Binder design against an Actinomycetes cupin domain-containing protein

Target sequence: MHHPGYDIHHDPLFTTLQTMDLRALADRVDHPWHNQTLTRVGDVLIRLGVMQGEYHWHAHAGQDEFFLVLDGLFRIELDGADTVELRPWQGFTVPARMRHRPVAPVRSTVVMIERADVTPTGD

Starting antibody Fv, numbered sequentially along each chain: VH: EVQLAESGGGLVQPGGSLRLSCAASGFTVGDKAIHWVRQVTGNGLEWVSTINQGDTAYYSDSVKGRFTVSRENAKNALFLQINGLRAGDTAVYYCARFFFKVGSLEALWGRGTLVTVSS VL: DIQMTQSPSSLSASLGDRVTITCRASQTSSSVLNWYQQKPGKAPKLLIYGASNLQIGVPSRFSGSGSGTDFTLTISSLQPEDFATYYCQQLNDLPPWTFGQGTRLEIK

Predicted structure:
Amino acid sequence: MHHPGYDIHHDPLFTTLQTMDLRALADRVDHPWHNQTLTRVGDVLIRLGVMQGEYHWHAHAGQDEFFLVLDGLFRIELDGADTVELRPWQGFTVPARMRHRPVAPVRSTVVMIERADVTPTGD
Amino acid sequence: EVQLAESGGGLVQPGGSLRLSCAASGFTVGDKAIHWVRQVTGNGLEWVSTINQGDTAYYSDSVKGRFTVSRENAKNALFLQINGLRAGDTAVYYCARFFFKVGSLEALWGRGTLVTVSS
Amino acid sequence: DIQMTQSPSSLSASLGDRVTITCRASQTSSSVLNWYQQKPGKAPKLLIYGASNLQIGVPSRFSGSGSGTDFTLTISSLQPEDFATYYCQQLNDLPPWTFGQGTRLEIK
Repeated sequence: MHHPGYDIHHDPLFTTLQTMDLRALADRVDHPWHNQTLTRVGDVLIRLGVMQGEYHWHAHAGQDEFFLVLDGLFRIELDGADTVELRPWQGFTVPARMRHRPVAPVRSTVVMIERADVTPTGD
Repeated sequence: EVQLAESGGGLVQPGGSLRLSCAASGFTVGDKAIHWVRQVTGNGLEWVSTINQGDTAYYSDSVKGRFTVSRENAKNALFLQINGLRAGDTAVYYCARFFFKVGSLEALWGRGTLVTVSS
Repeated sequence: DIQMTQSPSSLSASLGDRVTITCRASQTSSSVLNWYQQKPGKAPKLLIYGASNLQIGVPSRFSGSGSGTDFTLTISSLQPEDFATYYCQQLNDLPPWTFGQGTRLEIK
């Protein structure tokens, strides 16, 4: 369920017809690596990350993972290509099967979008 | 301007050895994944080896046990030690780096260095 | 290693023709597949990345499609500068990132 050092919440906070305030949610986080499912859209989950530090190397066998940075600085280390660096308003999709490691050198707020059957810590 | 430059190719007898280098300019190689790819004259491209950001090395089956890739950060370069050379190793050897920019993937290739294994 | 098999190995075509080149992976390869064009004496030039994304500066007559094990490069109307050798390359898995054996496209 959880890796040591990560604060991952799988249950959606919001249903349809609910307005969410991502800044307010992010401001309340006091954990160095927080990941919260916000809502479900069909087979897809939308998640909020508030993160500083390093994740582990992982891959998802069947699912792409999209990252969109709202604040801070977010890096995606790739095995075989240069690290992708994302500033606010920049996004990147890591395709299925590609090993990667998210790294947030400063406190960063990130939206993630992925299929509902993904394991956040990888397969 | 960012560049990769290969050197160290030449004429060698079967069973011989060479040390190829891949020098970077305009960027620091130390935390980059770098690939070695070769092209036999009149044939296609063949991936040879990769050294990743963490210095883990990968090799194609055709070169395992004979080729060794390494990184020398003080020289801002990668090296490919190629041993036990055969006629089938005759090729132009390229090094390459891949990086993502907004709206594109960049593939940086060197000009290549020719290895000829004479009969 | 994931093996990449291109078809055909060579192809003769006329200006204005529509050309299709296929690439098959020995294992499932998602959308992380590149297509290159190479002319004699030159380094490969990236045309398509991630199976279907057109690289900046590449004409819109080039397109890529496919997923899983089967991938296609299409040139909708051949121009004189398109006669070259074309390669696919998979970057889906950890190394090796292997290339197809190439497709030589020649004037008919």

All structures and binding effects described here are computed rather than measured.

1. The first candidate swaps heavy-chain asparagine 52 to arginine and arginine 97 to leucine, and light-chain threonine 28 to asparagine and serine 31 to alanine. It is predicted to bind more loosely than the starting design, which remains the running best. Originally, heavy-chain Asn52 hydrogen-bonds to target Asp79 and heavy-chain Arg97 forms a salt bridge with target Asp82, while the light-chain pair makes little contact. Both acids may miss their partners, but the candidate cannot be placed reliably.

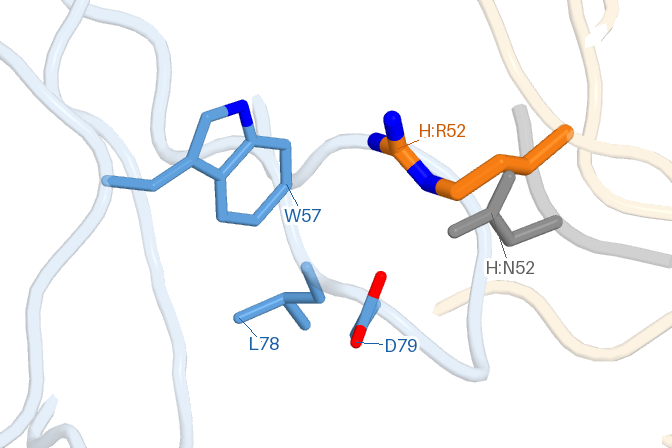
Heavy-chain asparagine 52 (gray) to arginine (orange), with target Trp57, Leu78 and Asp79 (blue). Throughout, dashed lines are the polar contacts of just the one model drawn; the discussion ignores those that don't recur across predictions.

2. This candidate swaps heavy-chain lysine 32 to threonine and tyrosine 58 to phenylalanine, and light-chain leucine 94 to asparagine and tryptophan 97 to phenylalanine. Against the running best, predicted binding is weaker. Heavy-chain Lys32 originally rests against target Asp82, and light-chain Leu94 against target Asp79 and Arg99; light-chain Trp97 has no consistent contact. Phenylalanine lacks the hydroxyl that bonds heavy-chain Tyr58 to target Asp79, but the new arrangement is uncertain and no single swap can be blamed.

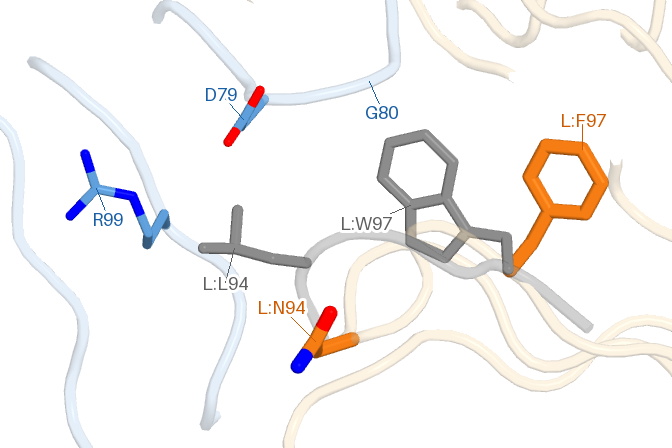
Light-chain leucine 94 to asparagine and tryptophan 97 to phenylalanine, overlaid on the earlier pose, with target Asp79, Gly80 and Arg99.

3. Heavy-chain asparagine 52 goes to histidine. Predicted affinity worsens. No dependable structure emerges, but the bulkier ring may fail to reproduce asparagine's hydrogen bond to target Asp79.

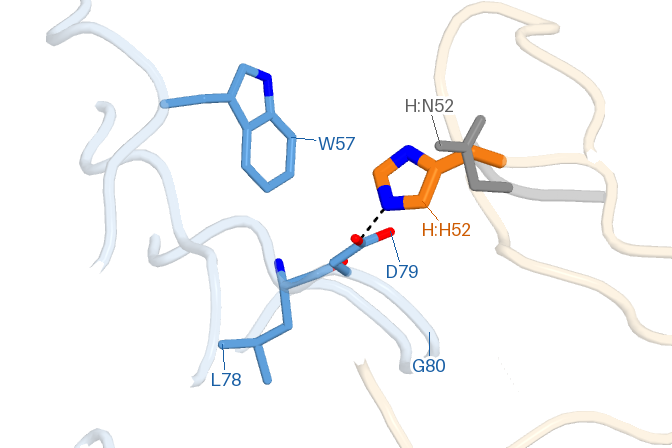
Heavy-chain asparagine 52 to histidine, with target Trp57, Leu78, Asp79 and Gly80.

4. The candidate bearing heavy-chain phenylalanine 98 to glutamate and phenylalanine 100 to tyrosine is predicted to underperform the running best. Heavy-chain Phe98 lies against target Ala81 and shares a backbone hydrogen bond with target Asp82, while heavy-chain Phe100 nestles among target Leu78, Ala81, Val84 and Phe92. The new geometry is unresolved; an acid near another acid or a hydroxyl in a nonpolar patch could each be costly.

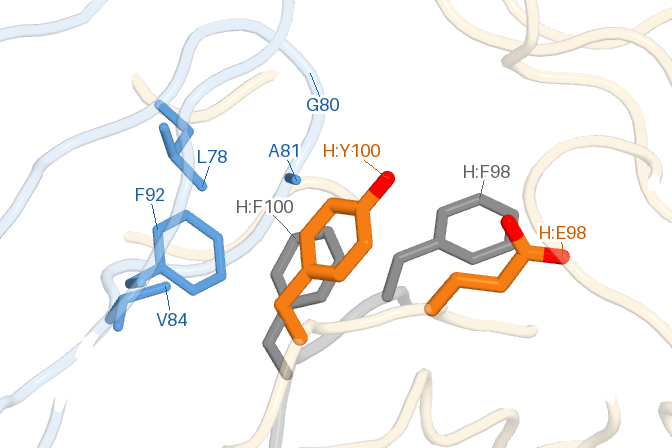
Heavy-chain phenylalanine 98 to glutamate and phenylalanine 100 to tyrosine, with target Leu78, Ala81, Val84 and Phe92.

5. With heavy-chain phenylalanine 98 to leucine, the binder is predicted to be tighter, and it becomes the running best. Leucine preserves the packing against target Ala81 and the backbone bond to target Asp82. Heavy-chain Gln53 now reaches target Glu77 and light-chain Leu91 meets target Gly80 and Met98, though heavy-chain Ala33 leaves target Gly80. A smaller side chain that stays nonpolar may let neighboring loops settle better.

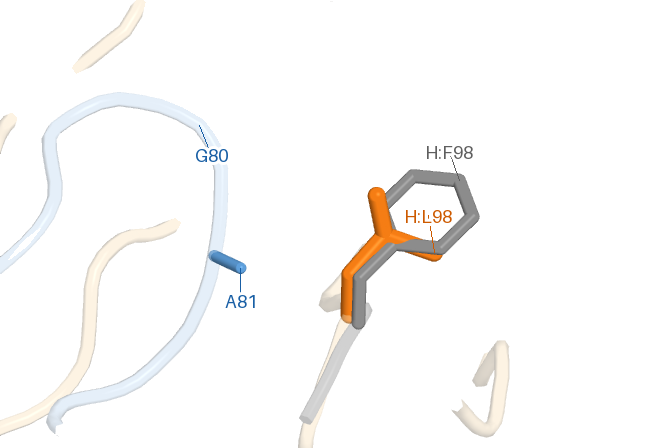
Heavy-chain phenylalanine 98 to leucine, with target Gly80 and Ala81.

6. Heavy-chain asparagine 52 and light-chain aspartate 93 both go to glycine. Against the running best, computed binding is weaker. Heavy-chain Gly52 loses the hydrogen bond to target Asp79, and adjacent Gln53 loses its bonds to the target backbone at Leu78 and Ala81. Light-chain Gly93 gives up packing against target Arg97 and only grazes target Asp79 and Arg99. Missing side chains and floppier loops could both contribute.

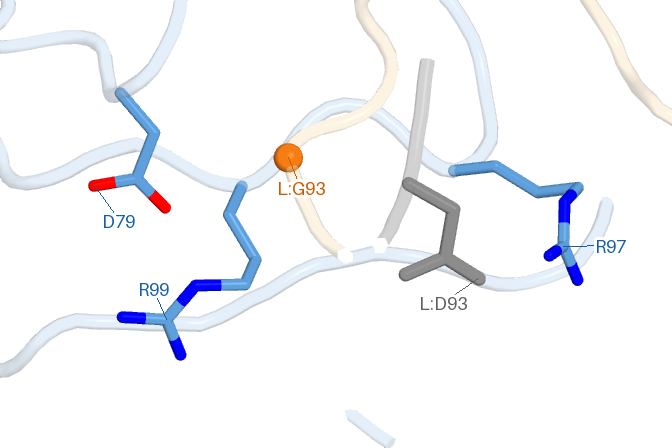
Light-chain aspartate 93 to glycine, with target Asp79, Arg97 and Arg99.

7. Light-chain proline 95 goes to threonine. Predicted affinity is roughly maintained, and the swap is not kept. Neither residue steadily engages the target from this CDR-L3 position. Light-chain Leu91 and Leu94 lose their packing against target Met98 and Arg99, respectively, suggesting those contacts matter little.

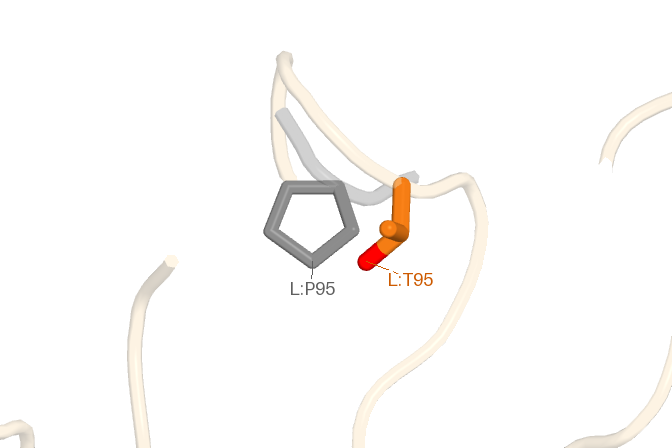
Light-chain proline 95 to threonine, with no target residue near enough to draw.

8. The candidate bearing heavy-chain histidine 35 to tyrosine and phenylalanine 100 to methionine is predicted to fall far below the running best. Heavy-chain His35 touches target Gly80 and hydrogen-bonds to its backbone, where tyrosine may be too long. Flexible methionine may also cover target Leu78, Ala81, Val84 and Phe92 less well than a flat ring. There is no trustworthy structure to check either idea.

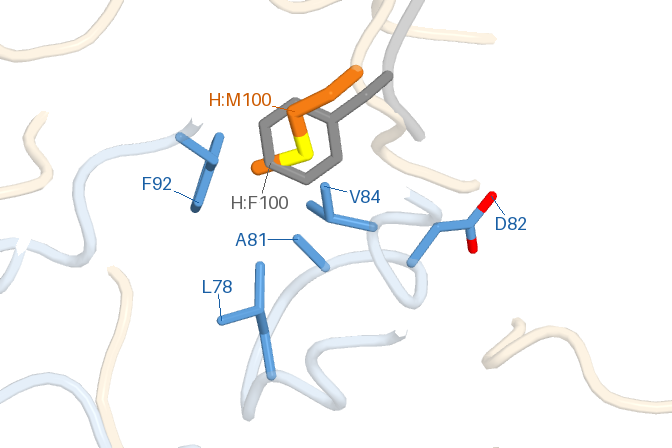
Heavy-chain phenylalanine 100 to methionine, with target Leu78, Ala81, Val84 and Phe92.

9. With heavy-chain arginine 97 to asparagine, predicted binding is about on par with the running best, which keeps arginine. A hydrogen bond to target Asp82 replaces the salt bridge and packing there, so a neutral polar partner appears sufficient.

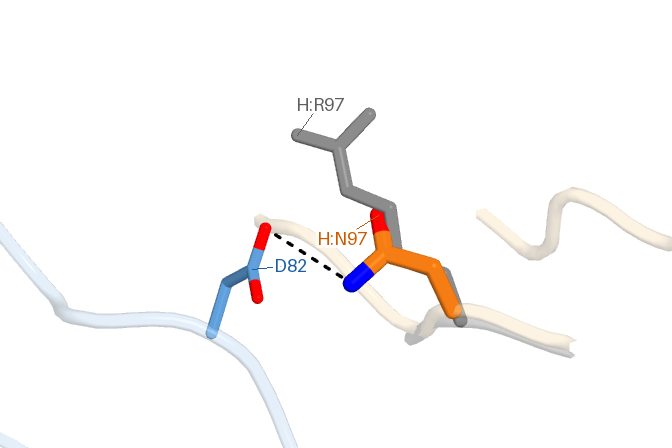
Heavy-chain arginine 97 to asparagine, with target Asp82.

10. This candidate swaps heavy-chain glutamine 53 to leucine and light-chain tryptophan 97 to histidine. Its predicted binding is far weaker. In the running best, heavy-chain Gln53 lies against target Glu77 and hydrogen-bonds to target Thr83 and the target backbone at Leu78 and Ala81; light-chain Trp97 bonds to the backbone of target Gly80. Leucine's side chain cannot hydrogen-bond, and histidine may not match tryptophan's reach. The new contacts are uncertain, and the two effects cannot be separated here.

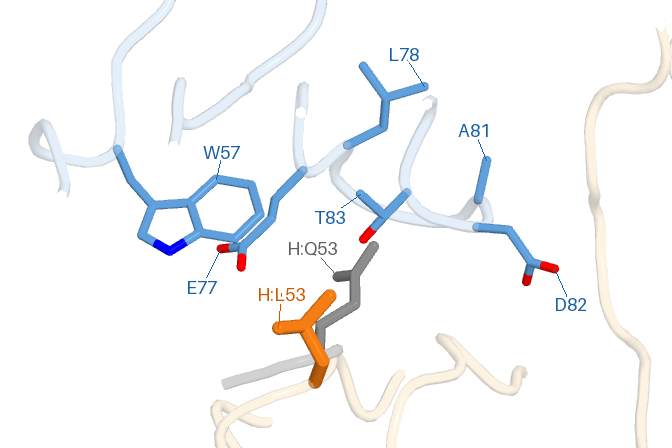
Heavy-chain glutamine 53 to leucine, with target Trp57, Glu77, Leu78, Ala81 and Thr83.

11. Heavy-chain alanine 107 goes to valine and light-chain asparagine 92 to glutamine. Predicted affinity improves, and both swaps join the running best. The longer light-chain Gln92 retains hydrogen bonds to the target backbone at Ala96 and Met98 while adding contact with target Pro95. Heavy-chain Asn52 meets target Trp57, and light-chain Leu91 leaves target Gly80 and Met98. Heavy-chain position 107 makes no consistent contact before or after, but could help indirectly.

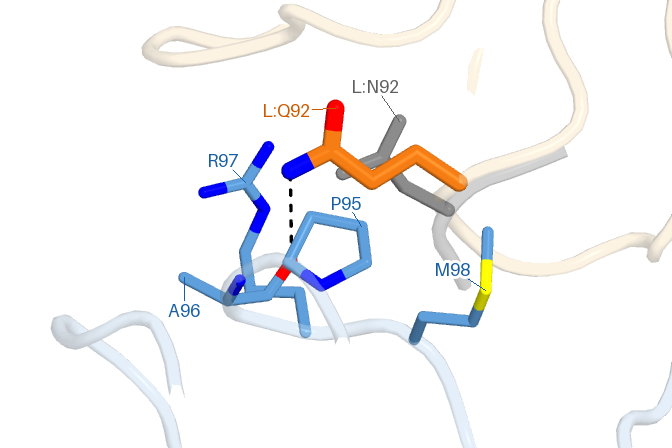
Light-chain asparagine 92 to glutamine, with target Pro95, Ala96, Arg97 and Met98.

12. This candidate bears heavy-chain glutamine 53 to leucine, glycine 54 to glutamate and tyrosine 58 to tryptophan, plus light-chain serine 31 to asparagine. It is predicted to outperform the running best, and all four swaps carry forward. In CDR-H2, heavy-chain Leu53 gives up glutamine's hydrogen bonds and lies against target Trp57 and Glu77. Where glycine only grazes target Trp57, heavy-chain Glu54 packs against it, hydrogen-bonds to it and forms a salt bridge with target Arg101, perhaps outweighing repulsion from target Glu77. Heavy-chain Trp58 stays against target Asp79 but loses tyrosine's bonds to it and to target Arg99. Light-chain Asn31 loses a glancing contact with target Pro95. No swap earns sole credit, though leucine's presence here casts suspicion on the light-chain histidine in candidate 10.

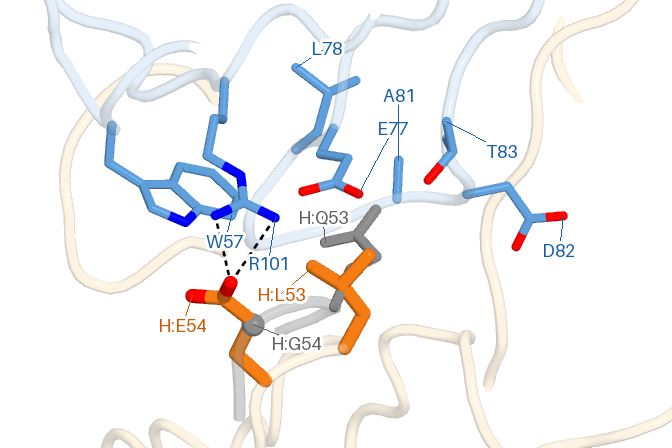
Heavy-chain glutamine 53 to leucine and glycine 54 to glutamate, with target Trp57, Glu77 and Arg101.

13. With heavy-chain phenylalanine 99 to proline, the binder is predicted to be far looser than the running best. The original ring rests against target Asp82. Proline removes that surface and may distort CDR-H3 between two other contacting residues, although the resulting complex is poorly defined.

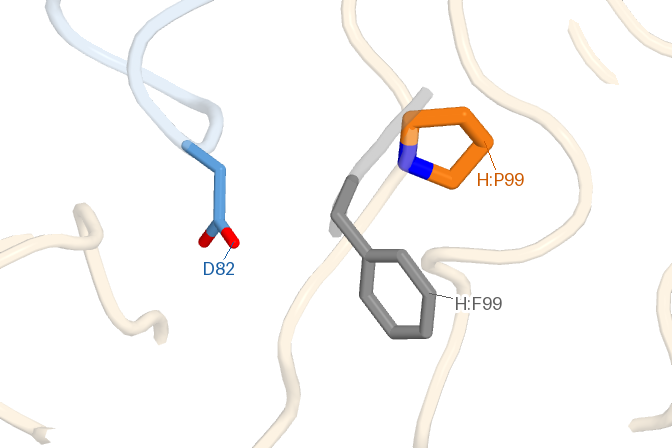
Heavy-chain phenylalanine 99 to proline, overlaid on the earlier pose, with target Asp82.

14. Heavy-chain asparagine 52 goes to serine and light-chain leucine 94 to aspartate. Against the running best, computed binding is far weaker. Serine seems too short to keep asparagine's hydrogen bond and packing with target Asp79. Light-chain Asp94 loses leucine's faint contacts with target Asp79 and Arg99, possibly repelled by the former. Despite some new packing elsewhere, light-chain Gln92 loses its bond to target Ala96, and light-chain Asp93 its salt bridge with target Arg97.

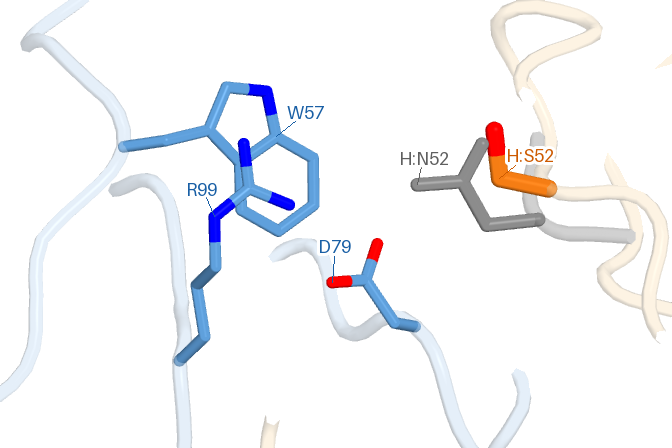
Heavy-chain asparagine 52 to serine, with target Trp57, Asp79 and Arg99.

15. Light-chain serine 30 goes to tryptophan. Predicted affinity holds about level, and serine stays. Serine skims target Pro95 and Arg97, and tryptophan only the latter, so the added bulk apparently finds little to cover. A backbone hydrogen bond to target Arg97 shifts from light-chain Thr28 to Ser29. Light-chain Asn31 bonds to target Asp64 and light-chain Leu91 meets target Met98, without evident net benefit.

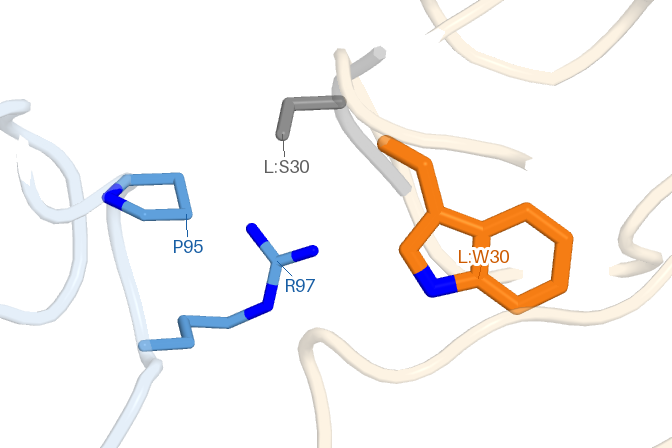
Light-chain serine 30 to tryptophan, with target Pro95 and Arg97.

Candidate 12 is the overall best, predicted to bind far better than the start through a confidently modelled interface. It carries heavy-chain Leu53, Glu54, Trp58, Leu98 and Val107, and light-chain Asn31 and Gln92.

Final sequence: VH: EVQLAESGGGLVQPGGSLRLSCAASGFTVGDKAIHWVRQVTGNGLEWVSTINLEDTAWYSDSVKGRFTVSRENAKNALFLQINGLRAGDTAVYYCARLFFKVGSLEVLWGRGTLVTVSS VL: DIQMTQSPSSLSASLGDRVTITCRASQTSSNVLNWYQQKPGKAPKLLIYGASNLQIGVPSRFSGSGSGTDFTLTISSLQPEDFATYYCQQLQDLPPWTFGQGTRLEIK

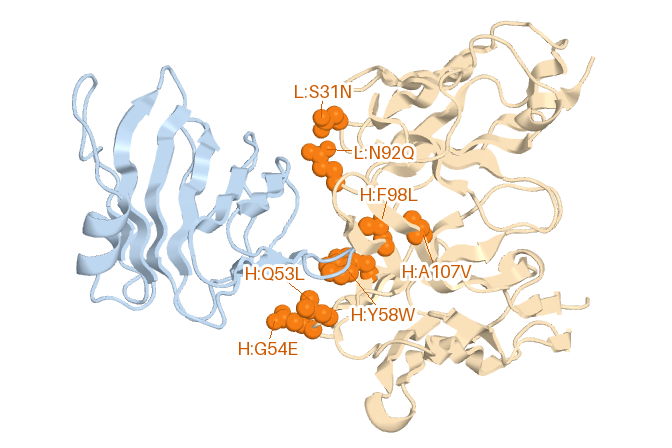
The final complex, with the target pale blue, the binder pale orange and side chains changed from the start as orange spheres.

The predictions favor a heavy chain fitted around target Leu78 through Asp82. That means Asn52 for target Asp79, His35 for the target Gly80 backbone, and a hydrogen-bond donor at heavy-chain 97, charged or neutral, for target Asp82. They favor nonpolar heavy-chain residues at 98 to 100: leucine, the only gain isolated by a single swap, then two phenylalanines. With less certain individual credit, they favor heavy-chain Leu53 and Glu54 facing target Trp57 and Arg101, light-chain Gln92 and Asp93 facing target Ala96 and Arg97, and retaining light-chain Trp97. They disfavor proline at heavy-chain 99 and every candidate that replaces heavy-chain Asn52 or Phe100. Acids at heavy-chain 98 and light-chain 94 also look risky, though each appears only alongside another swap.